Side-chain preferences of an antibody Fv against Immunity protein 22

The site on Immunity protein 22, from Bacillaceae, mixes aromatic and aliphatic side chains with acidic groups and exposed backbone. An antibody Fv must therefore cover nonpolar surface without leaving the neighbouring polar groups short of partners. All structures here are computed, and each outcome reflects a prediction about the interface rather than a measured affinity.

Target sequence: MEKQGMVSIWLGNIKTQNQLEKYVNLTYDEDGESIPSKFFVDFSIDMDETDEDFIEKAVLEEKSDNISALLEGCSYEEIILPKIRGYVNVNKLYNAVILIYNFEYEDLVNSFEDFDYITSTSYLQ

Starting Fv: VH: QITLKESGPTLVKPTQTLTLTCTFSGFSLRWSSVRFSWIRQPPGKALEWLALILGDDNVSNNPSLKSRLTVTKDTSKNQVVLTMTNMDPVDTATYYCARNEIFYELAYWGQGTLVTVSS VL: DIQMTQSPSSLSTSVGDRVTITCRASQGINNRLAWYQQKPGKAPKLLIYEVSRLESGVASRFSGSGSGTDFTFTISSLQPEDVATYFCQQGFSSPFTFGQGTKLEIK

In silico complex, binder last:
Amino acid sequence: MEKQGMVSIWLGNIKTQNQLEKYVNLTYDEDGESIPSKFFVDFSIDMDETDEDFIEKAVLEEKSDNISALLEGCSYEEIILPKIRGYVNVNKLYNAVILIYNFEYEDLVNSFEDFDYITSTSYLQ
Amino acid sequence: QITLKESGPTLVKPTQTLTLTCTFSGFSLRWSSVRFSWIRQPPGKALEWLALILGDDNVSNNPSLKSRLTVTKDTSKNQVVLTMTNMDPVDTATYYCARNEIFYELAYWGQGTLVTVSS
Amino acid sequence: DIQMTQSPSSLSTSVGDRVTITCRASQGINNRLAWYQQKPGKAPKLLIYEVSRLESGVASRFSGSGSGTDFTFTISSLQPEDVATYFCQQGFSSPFTFGQGTKLEIK
Repeated sequence: MEKQGMVSIWLGNIKTQNQLEKYVNLTYDEDGESIPSKFFVDFSIDMDETDEDFIEKAVLEEKSDNISALLEGCSYEEIILPKIRGYVNVNKLYNAVILIYNFEYEDLVNSFEDFDYITSTSYLQ
Repeated sequence: QITLKESGPTLVKPTQTLTLTCTFSGFSLRWSSVRFSWIRQPPGKALEWLALILGDDNVSNNPSLKSRLTVTKDTSKNQVVLTMTNMDPVDTATYYCARNEIFYELAYWGQGTLVTVSS
Repeated sequence: DIQMTQSPSSLSTSVGDRVTITCRASQGINNRLAWYQQKPGKAPKLLIYEVSRLESGVASRFSGSGSGTDFTFTISSLQPEDVATYFCQQGFSSPFTFGQGTKLEIK
């Protein structure tokens, strides 16, 4: 659901930044209406509850199981990391991150193929 | 610590091309949302937004200056480069680079560099 | 282009006073409004983003409110270090225009 002040976090594995962008980015039909990406379909995300400008995504050069390394450089990192570091336990090596700001995922799908929903938290101090 | 620093000439003659470099550290260009803006401020006047470049190299320019502006990135050097053609004395200003956050707010600024355009 | 109009253009008041600065957009900006502080010879510093959200490390005496086209920046109790020029900026539509600024001084 759209939720001001919240950010939802996914981790996964994918080969390249271009592949991650194709997985996540919306496309548009002939009438200018947005078409949900495979990521939105896989996690049953209603794109009307999101703003595509508020999506951050990245691929790391090397896989990591360290949440601080995975989120390094995201918007409001200094607020997000302290809030989740104590309870998010990353058990796998990941190389990809997806964040949706102003959105709280209701965890309808915990995992799909190479991506896992991790948590939602506040980016507000 | 995230830092940005502008570098380039401080004196430019009318009609010349200005090239300014913003060197940054403390974060990675790997994020698709990383955005850099160039902003200027004539002495004693308001801030004017010039251009923005995104992580995917898409550029948005201020329409009033669009034909004069080029913005590029060099990821290997951690640099963003502004080029502004046909400089005029009215372009005398302090030039800033800054990083936009997810909502386009400018949370991190360079110290700025004063560029004077005169004969 | 979206015009951002600040009021007042300058303000002189006493330490401990409540300060209010307004910013009006020429059209709706979907709450994409930020407030900056700029001291002489320094780069602007972000104080508030998205109308009312306090930037990390910014004192709680600073606040923002408003919606639509009308926005307000408030200092609840003016401190000596708050002497500066304050700018609003819309982040909704390119070009991302700034207000003209409000110069704040202490009597």

Numbering is sequential along each chain and follows no antibody scheme. Fv residues are marked heavy or light, and unmarked residues belong to the target.

In the starting design, which is the first lead, heavy W31 of CDR-H1 lies among strand and loop residues including A58, C74, V97 and L99, while its neighbours supply hydrogen bonds. CDR-H3 covers the region around F54 and Y76, and CDR-L2 meets the target's two ends.

Round 1 tests heavy F103D. Should it be adopted, the target is predicted to be held far more weakly. Heavy F103, in CDR-H3, rests against F54, Y76, N102 and Y123, whereas the variant cannot be placed reliably. A small, charged aspartate probably substitutes poorly for a ring among these aromatics, and the edit is dropped.

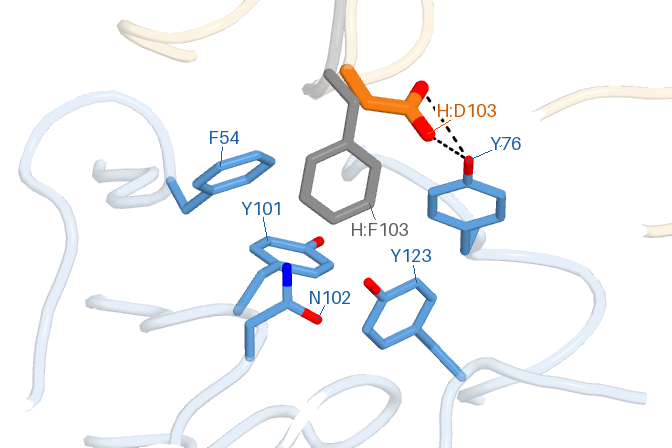
Heavy F103D is shown with F54, Y76 and Y123, with the old side chain in gray, the new one in orange and target residues in blue. Here and below, any dashes link polar atoms that lie close in one sampled model; the description keeps to bonds found in a majority of the models.

Round 2 combines heavy F103I and heavy E105Y, and the computed binding call is a large loss. The pair removes both the phenyl ring and the CDR-H3 glutamate that hydrogen-bonds to Y76, and no dependable arrangement of the complex emerges. Isoleucine may lack the necessary flat surface, or tyrosine may be too bulky, but their effects cannot be separated. Neither is kept.

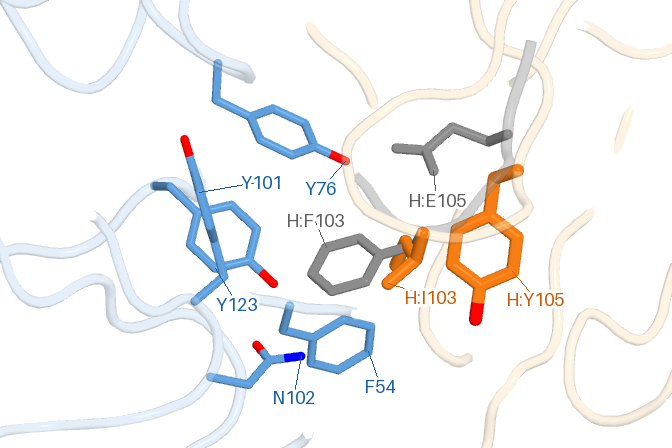
Heavy F103I and heavy E105Y are shown near F54, Y76 and Y123.

With heavy E101Y in round 3, the modelled complex seems far more loosely bound. The original CDR-H3 glutamate lies against Y76, and the variant's placement is too uncertain to assign contacts. A large, rigid ring may not fit there. The current lead stands.

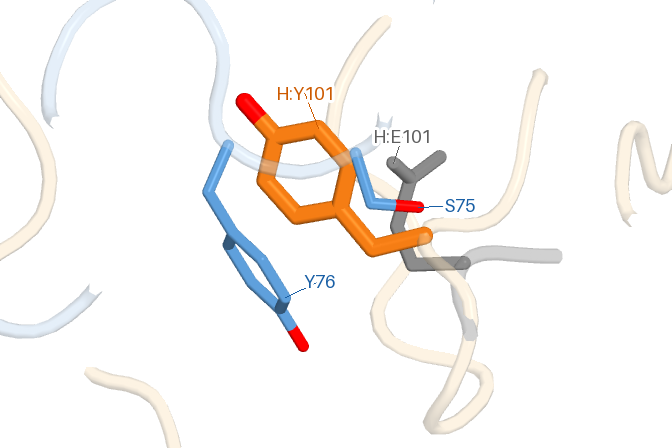
Heavy E101Y is shown beside S75 and Y76.

In round 4, heavy I102R makes the predicted interaction weaker relative to the current lead. This CDR-H3 isoleucine touches F54, E56, S75 and Y101, and its backbone hydrogen-bonds to S75. The variant gives no trustworthy bound geometry, but a long, charged side chain plausibly suits this partly aromatic patch less than a compact, nonpolar one. Isoleucine stays.

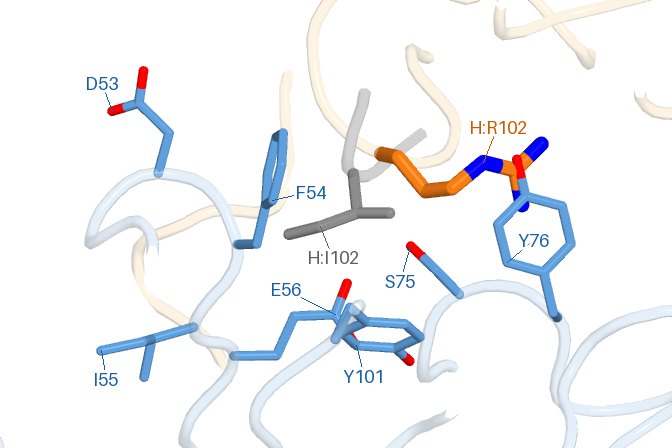
Heavy I102R, laid onto the earlier design's pose, is shown with F54, E56, S75 and Y101.

Round 5 tests heavy E101L. Judged against the current lead, this variant's predicted hold on the target is far firmer. Leucine keeps the contact with Y76 and adds S75, although light R53 loses a hydrogen bond to Q4. Together with round 3, this suggests a preference for a medium-sized nonpolar group, which avoids both the cost of burying a carboxylate and the bulk of tyrosine. The variant becomes the current lead.

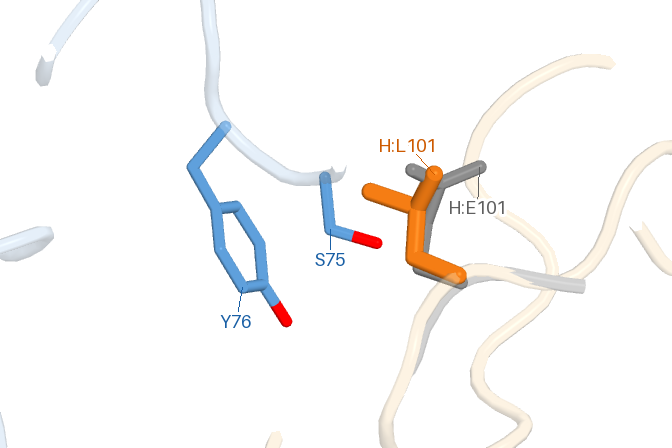
Heavy E101L is shown beside S75 and Y76.

Carrying heavy E105L and light R53N in round 6, the Fv is greatly impaired in predicted binding. In the current lead, heavy E105 hydrogen-bonds to Y76, and light R53 of CDR-L2 leans on L124. The variant's contacts cannot be established. Leucine's side chain cannot make the bond to Y76, which may matter, but this round isolates neither edit. The pair is set aside.

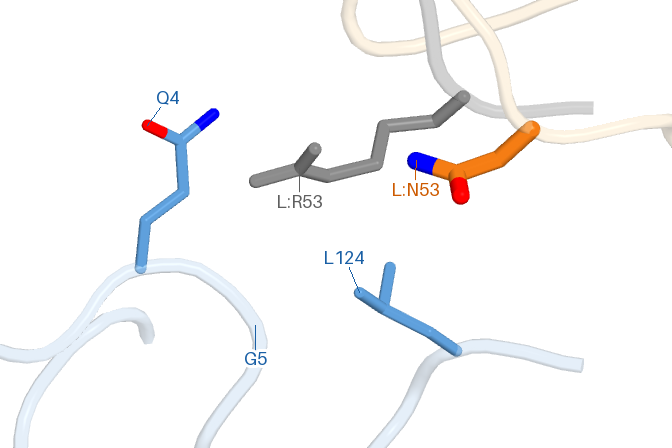
Light R53N is shown with Q4, G5 and L124.

Round 7 tests heavy G55R. Should it be adopted, the target is expected to be held more tightly. Glycine at this CDR-H2 position makes no lasting contact, whereas arginine reaches Q17 on a target helix, plausibly widening the interface. Elsewhere, the light chain gains contacts with D51, I79 and Q125, while the heavy chain gives up contacts with D53 and E56, so the benefit may not be wholly local. The edit is carried forward.

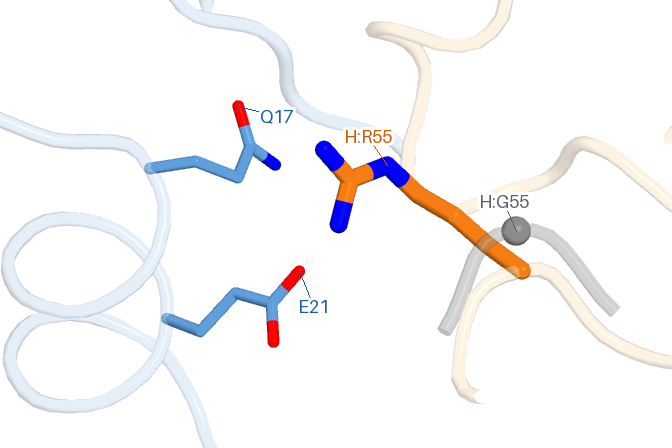
Heavy G55R is shown near Q17 and E21.

Round 8 pairs heavy L54D with light V51A, and the computed binding call is a gain. These positions, in CDR-H2 and CDR-L2 respectively, have no persistent contact with the target before or after, so contacts do not explain the result. An effect on loop shape is possible, and neither edit can be credited alone. Both enter the current lead.

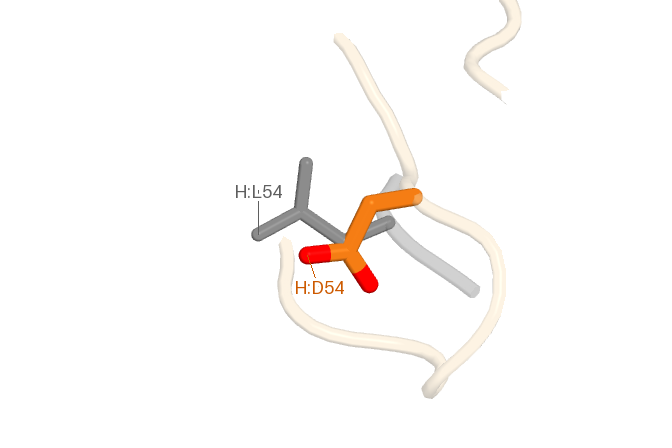
Heavy L54D is shown, with no target residue close enough to draw.

With light R53N alone in round 9, the modelled complex seems more tightly bound. In the current lead, the arginine hydrogen-bonds to Q4 and Y123 and touches L124, and asparagine does the same. Contacts elsewhere with G73, S75 and Q125 disappear, so the contacts offer no clear cause, although a shorter side chain may be cheaper to immobilize. The edit is kept. It also points to heavy E105L as the likelier liability in round 6, though the surrounding sequence has since changed.

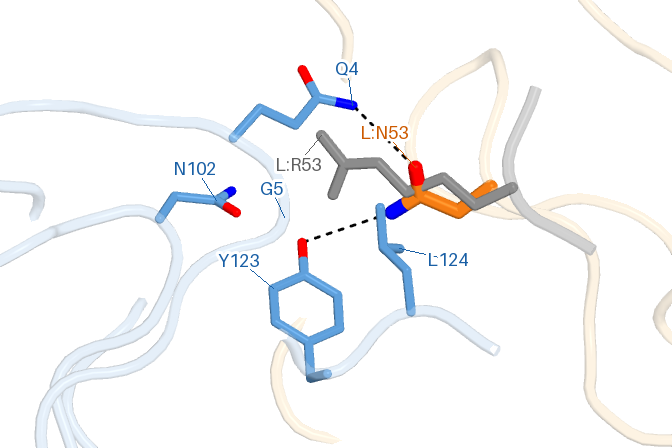
Light R53N is shown with Q4, Y123 and L124.

In round 10, heavy F103Y weakens the predicted interaction relative to the current lead. Tyrosine still meets F54, Y76 and Y123 and adds hydrogen bonds to N102 and Y123, but it loses phenylalanine's packing against Y101 and N102. The new bonds may not repay the cost of stripping water from the hydroxyl and making room for it. Phenylalanine is retained.

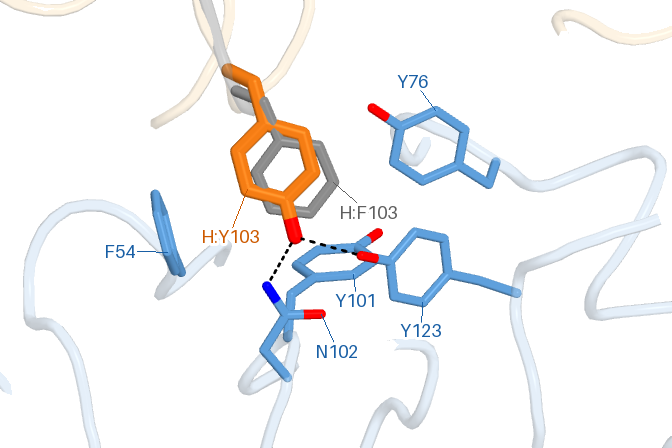
Heavy F103Y is shown among F54, Y76, Y101, N102 and Y123.

Round 11 tests heavy L106A. Judged against the current lead, its computed hold is neither appreciably firmer nor looser. Neither side chain at this CDR-H3 position steadily engages the target, which fits the result. Light E50 gains hydrogen bonds to N102 and Y123 without evident benefit, and the edit is not taken up.

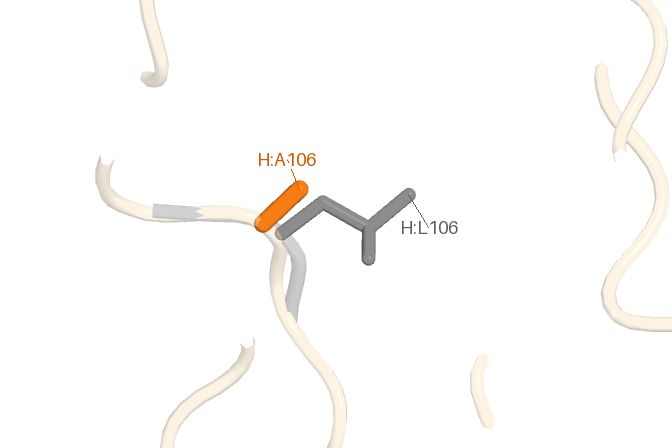
Heavy L106A is shown, with no target residue within drawing range.

Carrying light S56Q in round 12, the Fv is essentially unchanged in predicted binding. The CDR-L2 serine only grazes E78 and Q125, while glutamine settles against I79 and heavy L101 regains S75. The added packing may be offset by the cost of restraining a longer side chain. The current lead keeps serine.

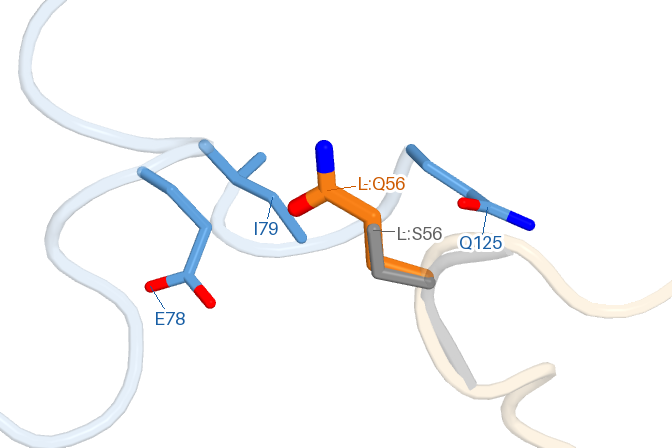
Light S56Q is shown with E78, I79 and Q125.

Round 13 combines heavy R99L and light Y49L. Should they be adopted, the target is predicted to be held more weakly. Heavy R99, in CDR-H3, brushes G73, and leucine there has no stable contact. The framework residue light Y49 lies against Y76 and Y123, and its replacement reaches only Y76. Heavy L101 also shifts from Y76 to S75, and light N53 gains a hydrogen bond to the Q125 backbone. Thinner packing on the target's tyrosines or altered support for CDR-H3 could be responsible, and neither edit is kept.

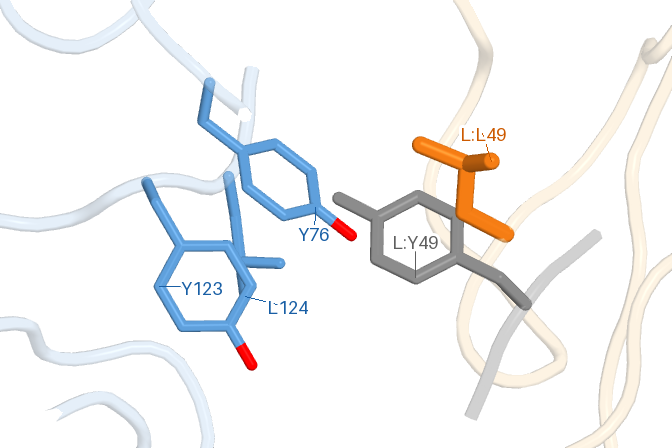
Light Y49L is shown near Y76, Y123 and L124.

For light Y49G in round 14, the computed binding call is little or no change. Glycine gives up the contacts with Y76 and Y123, and heavy F103 loses Y76, N102 and Y123. In exchange, heavy L101 meets S75, heavy I102 meets I55, and light E50 hydrogen-bonds to Q4, which may compensate. This tolerance casts suspicion on heavy R99L in round 13, although light Y49L could carry a penalty of its own. The current lead is unchanged.

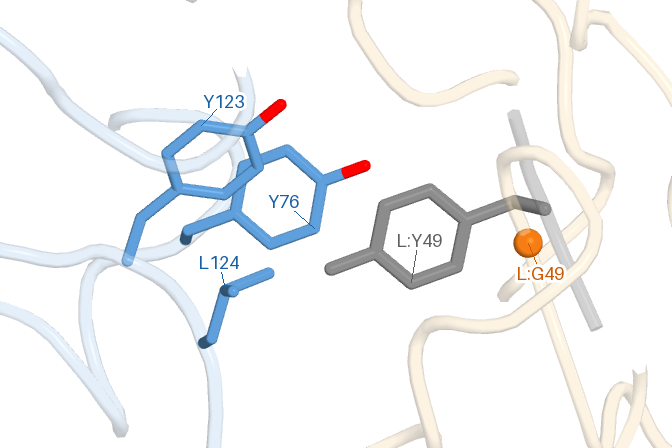
Light Y49G is shown near Y76, Y123 and L124.

The best design of the series is the round 9 variant, carrying heavy L54D, heavy G55R, heavy E101L, light V51A and light R53N. Its predicted binding is far better than that of the start, and its interface is modelled with confidence.

Final Fv: VH: QITLKESGPTLVKPTQTLTLTCTFSGFSLRWSSVRFSWIRQPPGKALEWLALIDRDDNVSNNPSLKSRLTVTKDTSKNQVVLTMTNMDPVDTATYYCARNLIFYELAYWGQGTLVTVSS VL: DIQMTQSPSSLSTSVGDRVTITCRASQGINNRLAWYQQKPGKAPKLLIYEASNLESGVASRFSGSGSGTDFTFTISSLQPEDVATYFCQQGFSSPFTFGQGTKLEIK

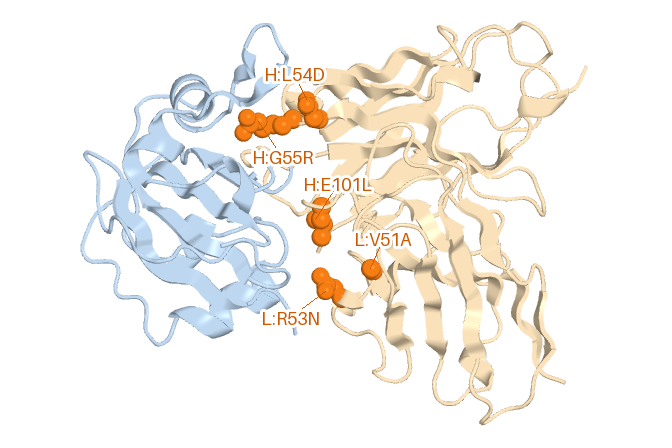
The whole final complex is shown with the target in pale blue, the Fv in pale orange and the side chains that differ from the start as orange spheres.

The predictions favor a nonpolar CDR-H3 face against F54, Y76 and their neighbours: leucine at heavy 101, isoleucine at heavy 102 and phenylalanine at heavy 103. Heavy W31 provides another broad contact, flanked by hydrogen bonds from heavy R30, heavy S32 and heavy S33, although no round tests these residues.

Around that core, the models favor arginine at heavy 55, which forms a salt bridge with E21 in the final complex, and asparagine at light 53, bonded to Q4 and Y123. Heavy E105 and heavy R99 appear worth preserving, though both are changed only in paired edits. Heavy D54 and light A51 are favored as a pair, while heavy 106, light 56 and light 49 tolerate the single edits tried.

The predictions argue against the charged residues examined at heavy 101 to 103 and against tyrosine at heavy 101 or heavy 103. On this aromatic patch, a close nonpolar fit appears to count for more than additional hydrogen bonds.